# Reading a Nanobody Interface, Step by Step

An isoleucine on a strand flanked by helices offers its backbone for hydrogen bonding to a nanobody's CDR3 loop. It belongs to the target, a nucleotidyltransferase domain-containing protein from a Thermoprotei archaeon.

Target: MRLQSTFRYYKLSKEEKERLIKRLNSILREHEEILLAVLYGSFIELDQFRDIDIAVYIPRYDLNALFSISNILEESLQYPVDITPLQEIPPEQRLRLLTHGLIIIERIPGLYEALIKQSLDEITLMNMSGNV

Starting nanobody: QVQLQESGGGLVQAGGSLRLSCAVSGSPFSDLRMDWYRQAPGKQRELVASLISERITLYADSVKGRFTITRDNAKNTVYLQMNSLKPEDTAVYYCHALLLRFSDDLPLGEYWGQGTQVTVSS

Modelled complex:
């Protein structure tokens, strides 16, 4: 018996993606601890995707709670969903997703800009450390 | 439908200045990230300046201190002020918009202008 492992690529129309984002947004809004949510990666940027990537800012996040939310979203949307705390994303990748992603939840004025500035500062410090 | 129209390109001597304009129609300005890109012949299109929010702008290292991106919310227009121009700045300049915030009223995607030629002679 041979085990097979496959990755599925999905292709959706713009209208189909918009409907999914509305459903995703309605579910995520119920979680008031999510102060910022950014949809990023191939779902937003490309014609094909393998999963729906969401970065969230939660001041005191719990990874088990995020896995639970991810499972709720996967069941509702019928697509793989990955939820990652912004605090766990390296600063160059974080800056990229903040500047190229789609904000779907924004509860705190100025938080988005503060996170961009923080990411820029972290990148600058890393470059100074690597500069000999 | 979001539409972008550039203007202000032309021929200028090295050391001179130009101001590019990009008029935006069909969307509230605040929902869009506005950028300027450029593409020289035989080169990849590159980001020149980005207006991410009212308080955050980013610039390519090659244009820092010489170029300034600004906006006029009343006119729904983004500007690129280009000073101390060099022959290396010769390119087609493109206005670009990316939807920053999801809205029930705005379609997903990005938008490009047609481009405006900037030629810097020595």

All structures and outcomes here come from computation, not experiment. Numbering runs sequentially along each chain, without an antibody scheme. Substituted residues are the binder's, and their contact partners are the target's. Each step modifies the reference, the best design so far.

## Step 1

Q: Should I expect Arg55→Asp + Phe102→Tyr + Asp104→Glu to change binding? Arg55 has no steady partner, and Asp104 grazes Lys22. Phe102 lies against Ile21, Lys22 and Leu102, pairing backbones with Ile103.

A: Predicted binding stays about the same, so the reference stands. Asp55 forms a salt bridge with Lys117, Tyr102 adds Asn25 and Ile104, and Glu104 still only grazes Lys22. Binder Arg101 gains target Glu113 as binder Ser53 loses it. The extra contacts bring no clear benefit.

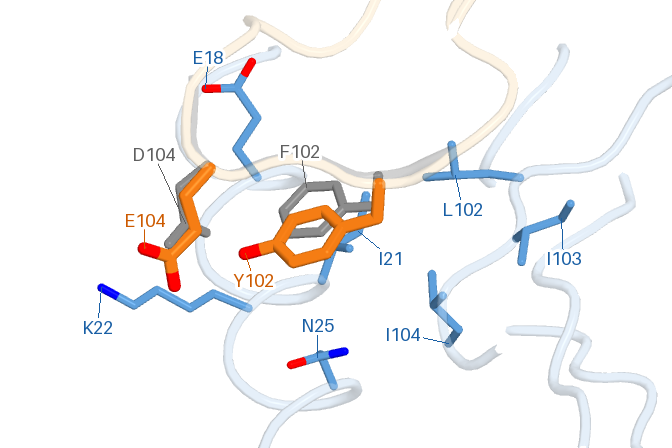
Phe102→Tyr + Asp104→Glu near target Ile21, Lys22 and Asn25, with old side chains gray, new ones orange and target residues blue. Each close-up shows one of several predicted models, with close polar atoms joined by dashes; the text follows the consensus of the predictions, so the two can differ.

## Step 2

Q: Does Ser53→Gly + Ile56→Thr + Asp104→Ser bind less well than the reference? Ser53 touches Glu113, Ile56 covers Glu113, Ile116 and Lys117, and Asp104 grazes Lys22.

A: Yes, less well in the prediction. Gly53 and Ser104 lack steady partners, and Thr56 hardly reaches the helix. Smaller side chains probably leave it underpacked.

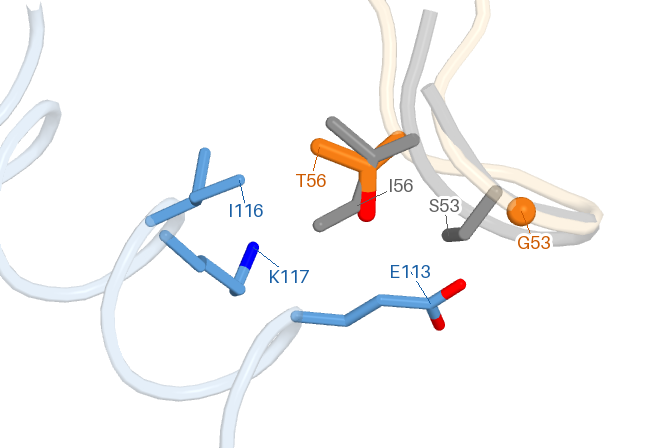
Ile56→Thr + Ser53→Gly beside target Glu113, Ile116 and Lys117.

## Step 3

Q: Is Arg33→Asp + Leu100→Trp + Phe102→Trp enhancing, neutral or detrimental? Arg33 hydrogen-bonds to Thr99's backbone and touches His100. Leu100 rests on Ile103 and Tyr112, and both it and Phe102 pair backbones with Ile103.

A: Strongly detrimental to predicted affinity. No reliable binding arrangement emerges, so contacts cannot identify the cause.

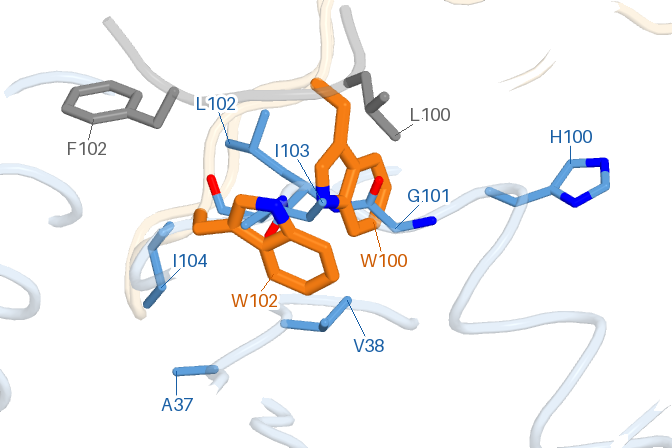
Phe102→Trp + Leu100→Trp laid onto the earlier pose, near target Leu102, Ile103 and Ile104.

## Step 4

Q: Does Leu99→Glu + Phe102→Val retain, exceed or fall short of the reference's binding? Both original residues touch target Leu102, and Phe102 also reaches Ile21 and Lys22.

A: It is predicted to fall far short. Glu99 scarcely meets Leu102. Val102 keeps the backbone pairing and adds Ile104 but loses Ile21 and Lys22. A charge and a short side chain probably both suit this hydrophobic patch poorly.

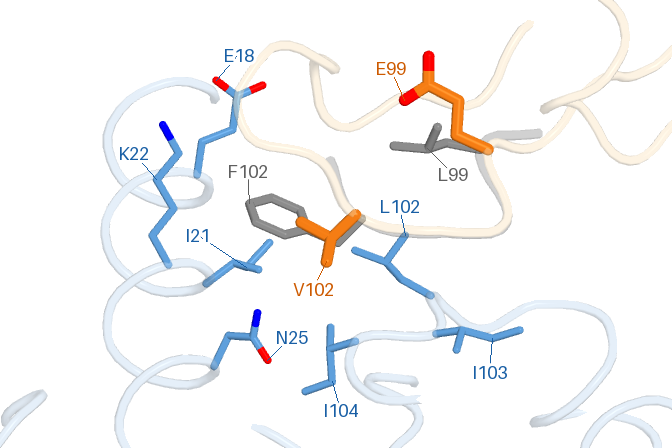
Phe102→Val + Leu99→Glu near target Ile21, Lys22 and Leu102.

## Step 5

Q: Would Arg33→Asn + Phe102→Val improve the binder? Arg33 contacts Thr99 and His100, while Phe102 spans helix and strand.

A: Probably not; the model looks worse. Asn33 keeps the hydrogen bond but loses His100, and Val102 again misses Ile21 and Lys22. Lost packing apparently outweighs a new hydrogen bond from binder Ser53 to target Glu113.

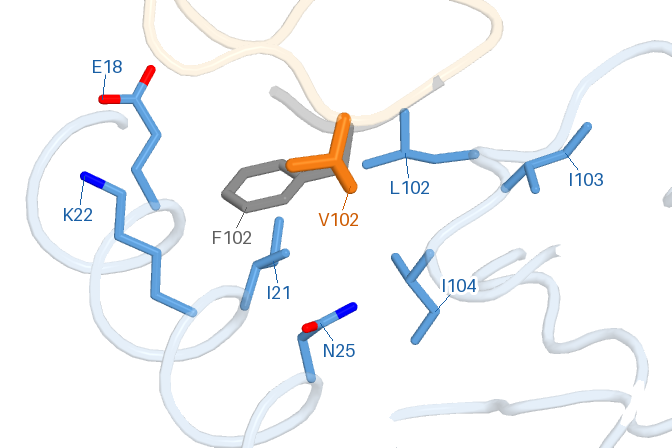
Phe102→Val near target Ile21, Leu102 and Ile104.

## Step 6

Q: What does Arg33→Ile + Phe102→Ile do to binding? It replaces the hydrogen-bond partner of Thr99 and the ring against Ile21.

A: It severely impairs predicted binding, and the nanobody cannot be placed with confidence. Isoleucine offers neither a side-chain hydrogen bond nor a broad ring, and either loss could matter.

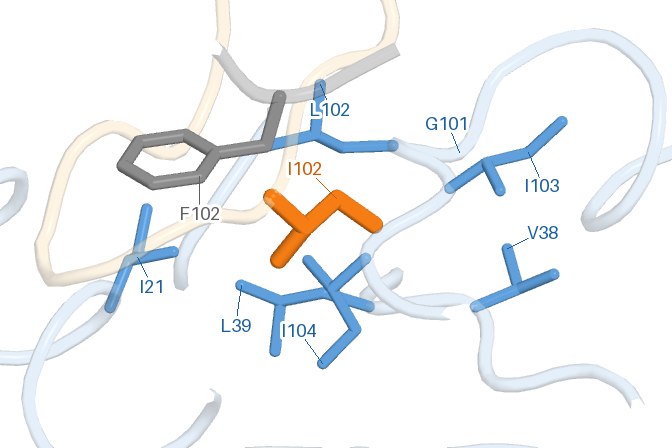
Phe102→Ile laid onto the earlier pose, near target Ile21, Leu102 and Ile103.

## Step 7

Q: Should I expect Arg33→Asn + Leu58→Val + Leu108→Tyr to change binding? Arg33 contacts Thr99 and His100, and Leu58 touches Leu120. Leu108 lies along Lys14, Lys17, Glu18 and Ile21, its backbone hydrogen-bonding to Lys14 and Glu18.

A: Yes, for the worse, by prediction. Tyr108 adds Ile44 and Leu102 but drops the Glu18 hydrogen bond. Asn33 loses His100, Val58 hardly reaches Leu120, and binder Leu99 leaves target Leu102. These scattered losses may add up.

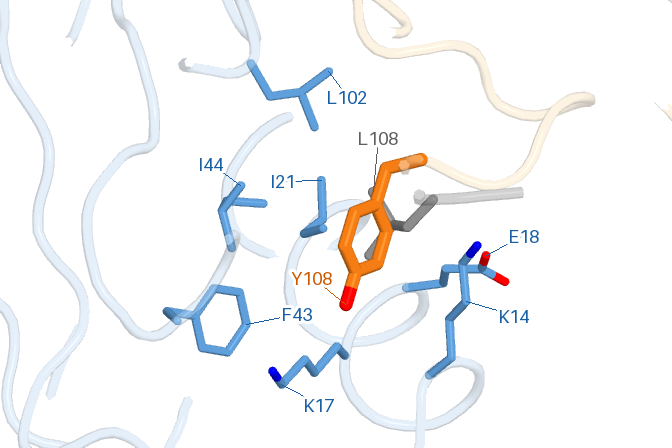
Leu108→Tyr among target Lys14, Glu18, Ile21 and Ile44.

## Step 8

Q: Does Arg101→Gly + Phe102→Ile + Asp104→Ser bind less well? Arg101 rests on Ile103 and forms a salt bridge with Glu106, Phe102 pairs with Ile103, and Asp104 grazes Lys22.

A: Yes, far less well in the model. The pose shifts, Gly101 has no steady partner, and Ile102 and Ser104 make only glancing contacts. Losing neighboring anchors probably unseats CDR3.

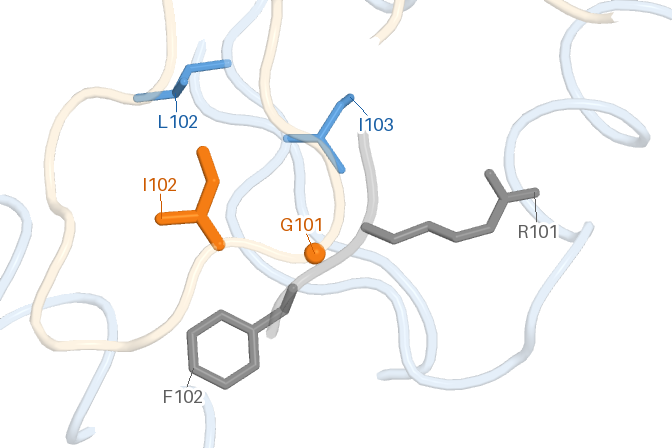
Phe102→Ile + Arg101→Gly near target Leu102 and Ile103, with the old binder laid onto the new pose.

## Step 9

Q: Is Asp31→Tyr + Arg55→Asp + Phe102→Tyr enhancing, neutral or detrimental? Asp31 and Arg55 lack steady partners, while Phe102 covers Ile21, Lys22 and Leu102.

A: Enhancing, by prediction, and this becomes the reference. Asp55 complements Lys117's positive charge, and Tyr102 extends to Asn25 and Ile104. Yet both did so in step 1 without benefit, and Tyr31 has no steady partner, so contacts do not explain the difference.

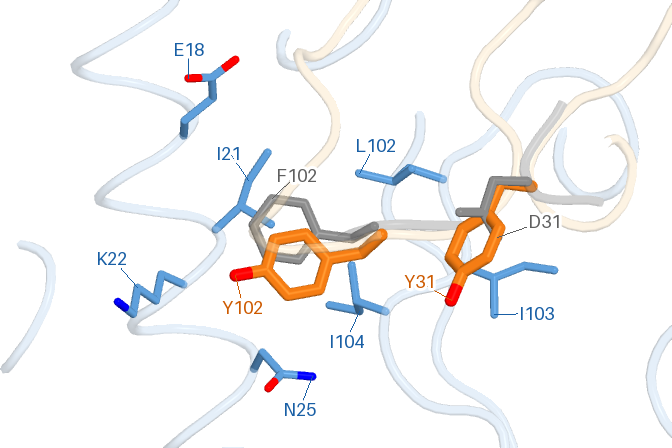
Phe102→Tyr + Asp31→Tyr, with target Ile21, Asn25 and Ile104.

## Step 10

Q: Does Leu100→Pro + Pro107→Leu retain, exceed or fall short of the reference's binding? Leu100 contacts Ile103 and Tyr112, while Pro107 brushes Lys14 and Glu18.

A: Predicted binding falls short. Pro100 keeps a backbone hydrogen bond but loses its packing, as do binder Ser53, Leu98 and Leu99. Leu107 adds nothing. Proline's compact ring probably fills leucine's space poorly.

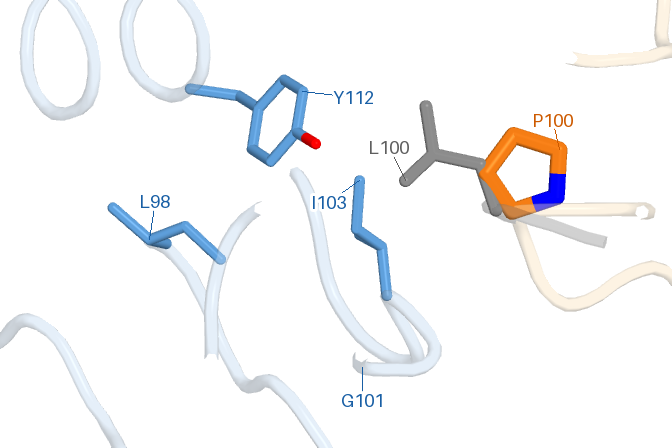
Leu100→Pro beside target Ile103 and Tyr112.

## Step 11

Q: Would Asp55→Phe + Leu108→His improve the binder? Asp55 pairs with Lys117, and Leu108 lines the helix from Lys14 to Ile21.

A: Probably not; predicted binding looks unchanged, and the reference stays. The salt bridge disappears, and binder Leu100 and Tyr102 lose some packing. His108 adds Ile44 and another hydrogen bond to Glu18, which may compensate.

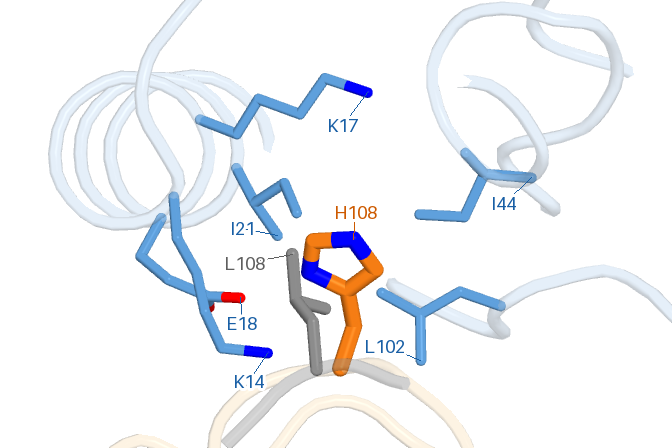
Leu108→His near target Glu18, Ile21 and Ile44.

## Step 12

Q: What does Phe29→Leu + Asp104→Glu do to binding? Phe29 has no steady partner, and Asp104 grazes Lys22.

A: It enhances predicted binding and becomes the reference. Glu104 rests against Lys22 and forms a salt bridge, plausibly through its longer reach. That bridge was absent in step 1, however, so context matters, and Leu29 may help despite lacking steady contacts.

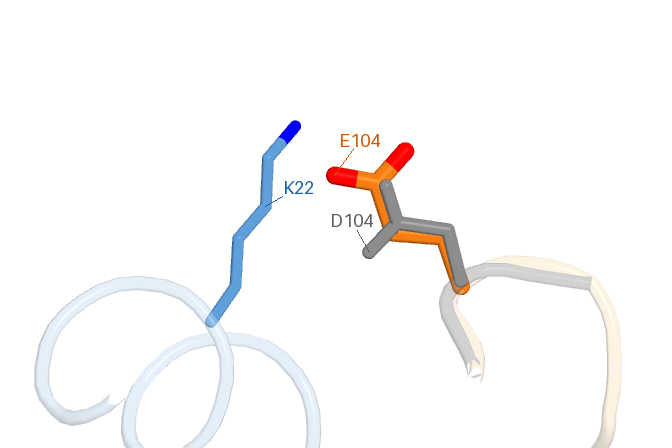
Asp104→Glu beside target Lys22.

## Step 13

Q: Should I expect Ile56→Val + Arg101→Tyr to change binding? Ile56 covers Glu113, Ile116 and Lys117. Arg101 rests on Ile103 and now bridges Glu106 and Glu113.

A: Yes, the prediction is much worse. Val56 keeps only Ile116. Tyr101 retains Ile103 and hydrogen-bonds to Glu106, but both salt bridges vanish. Binder Asp55 also sits near target Glu113, suggesting repulsion in an acidic patch that has lost its positive partner.

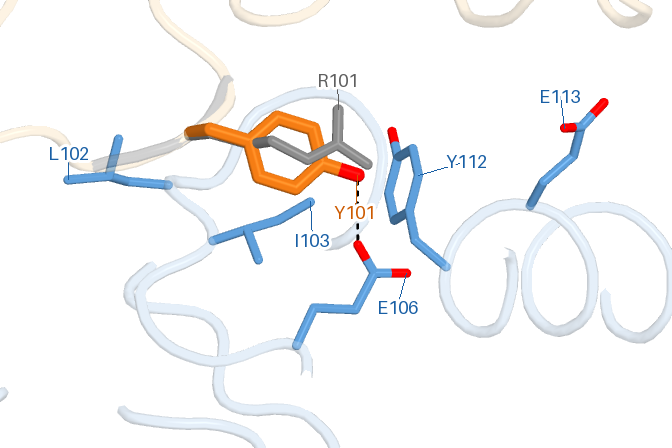
Arg101→Tyr near target Ile103, Glu106 and Glu113.

## Step 14

Q: Does Leu98→Ile + Leu99→Thr + Tyr102→Trp bind less well? Leu98 touches His100, Leu99 touches Leu102, and Tyr102 spans helix and strand.

A: No, about as well in the model, so the reference stays. Ile98 loses His100, but Thr99 keeps Leu102 and Trp102 preserves all of tyrosine's partners. The site appears to accommodate a larger ring.

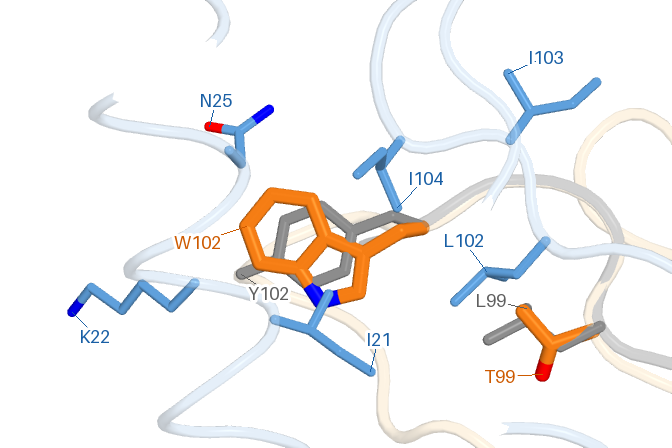
Tyr102→Trp + Leu99→Thr near target Ile21, Asn25 and Leu102.

## Step 15

Q: Is Arg33→His + Ile52→Phe + Leu100→Met enhancing, neutral or detrimental? Arg33 hydrogen-bonds to Thr99, Ile52 touches Thr99 and Tyr112, and Leu100 contacts Ile103 and Tyr112.

A: Detrimental to predicted affinity. His33 and Met100 preserve the old contacts, but Phe52 trades Tyr112 for Ile116, and binder Asp55 loses target Lys117. The bulkier ring may displace CDR2.

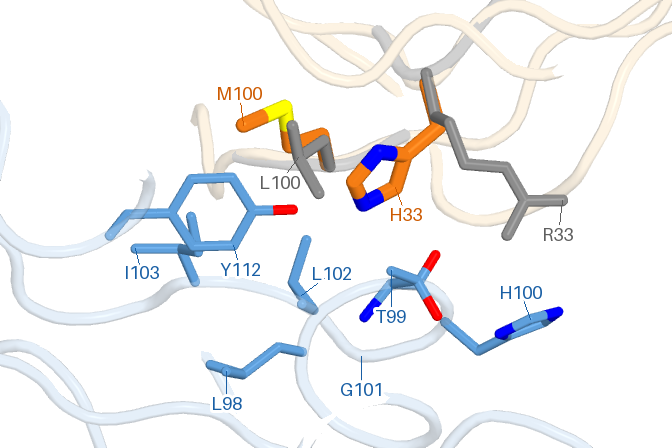
Leu100→Met + Arg33→His near target Thr99, Ile103 and Tyr112.

## Step 16

Q: Does Arg101→Val + Tyr102→Asp retain, exceed or fall short of the reference's binding? Arg101 bridges Glu106 and Glu113, while Tyr102 pairs with Ile103 and covers the adjoining patch.

A: It is predicted to fall far short. The pose shifts, Val101 has no steady partner, and Asp102 forms a salt bridge with Arg29 instead. That bridge apparently cannot replace the lost pairing, packing and charge contacts.

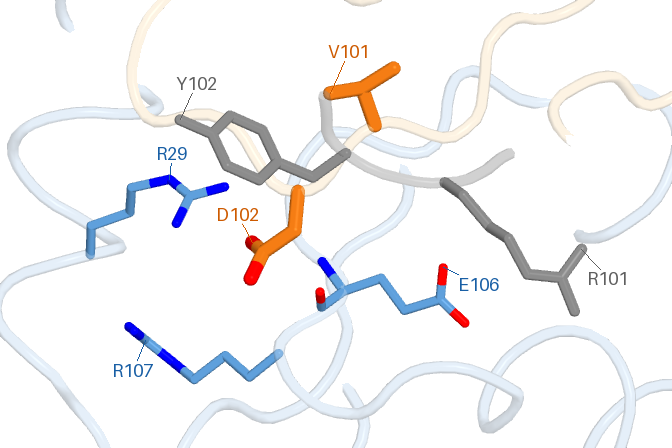
Tyr102→Asp + Arg101→Val with target Arg29, Glu106 and Arg107, the old binder laid onto the new pose.

## Step 17

Q: Would Leu99→Tyr + Tyr102→Gln + Glu104→Tyr improve the binder? Leu99 touches Leu102, Tyr102 spans Ile21 to Ile104, and Glu104 pairs with Lys22.

A: Probably not; the model looks far worse. Gln102 keeps only the backbone hydrogen bond, and both new tyrosines merely brush their partners. Backbone pairing seems insufficient without the surrounding side-chain contacts.

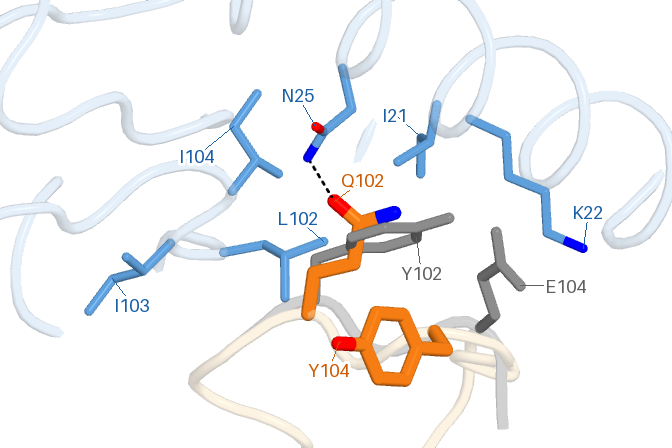
Tyr102→Gln + Glu104→Tyr near target Ile21, Lys22 and Ile103.

## What this target wants

The best design comes from step 12 and carries Phe29→Leu + Asp31→Tyr + Arg55→Asp + Phe102→Tyr + Glu in place of Asp104. It is predicted to bind far better than the start, with a confidently modelled interface.

Final nanobody: QVQLQESGGGLVQAGGSLRLSCAVSGSPLSYLRMDWYRQAPGKQRELVASLISEDITLYADSVKGRFTITRDNAKNTVYLQMNSLKPEDTAVYYCHALLLRYSEDLPLGEYWGQGTQVTVSS

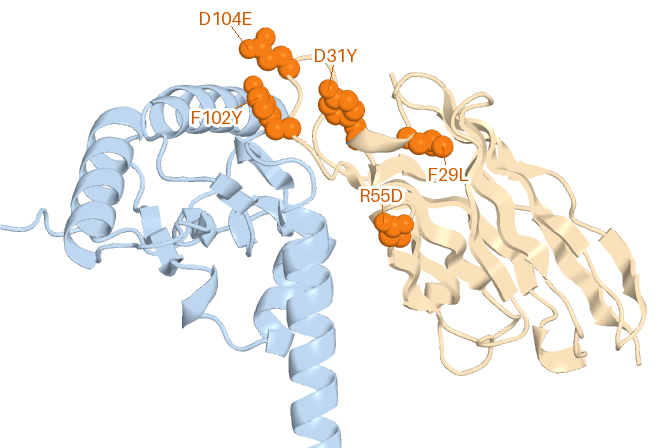
The final complex, with the target pale blue, the binder pale orange and side chains that differ from the start as orange spheres.

Substitutions came in groups, so individual roles are inferred. The predictions favor a CDR3 whose positions 100 and 102 pair backbones with target Ile103. They favor leucine at binder 100 against target Tyr112, arginine at 101 for target Glu106 and Glu113, and an aromatic ring at 102 across target Ile21, Lys22 and Leu102.

Around this core, they favor binder Glu104 facing target Lys22, Arg33 hydrogen-bonding to target Thr99, and isoleucines at 52 and 56 against the target's helices. Binder Asp55 suits target Lys117 but appears replaceable, and binder 108 accepts leucine or histidine beside target Glu18.

They disfavor removing the binder's positive charge at 101, losing the ring at 102, shortening 56, or placing proline at 100.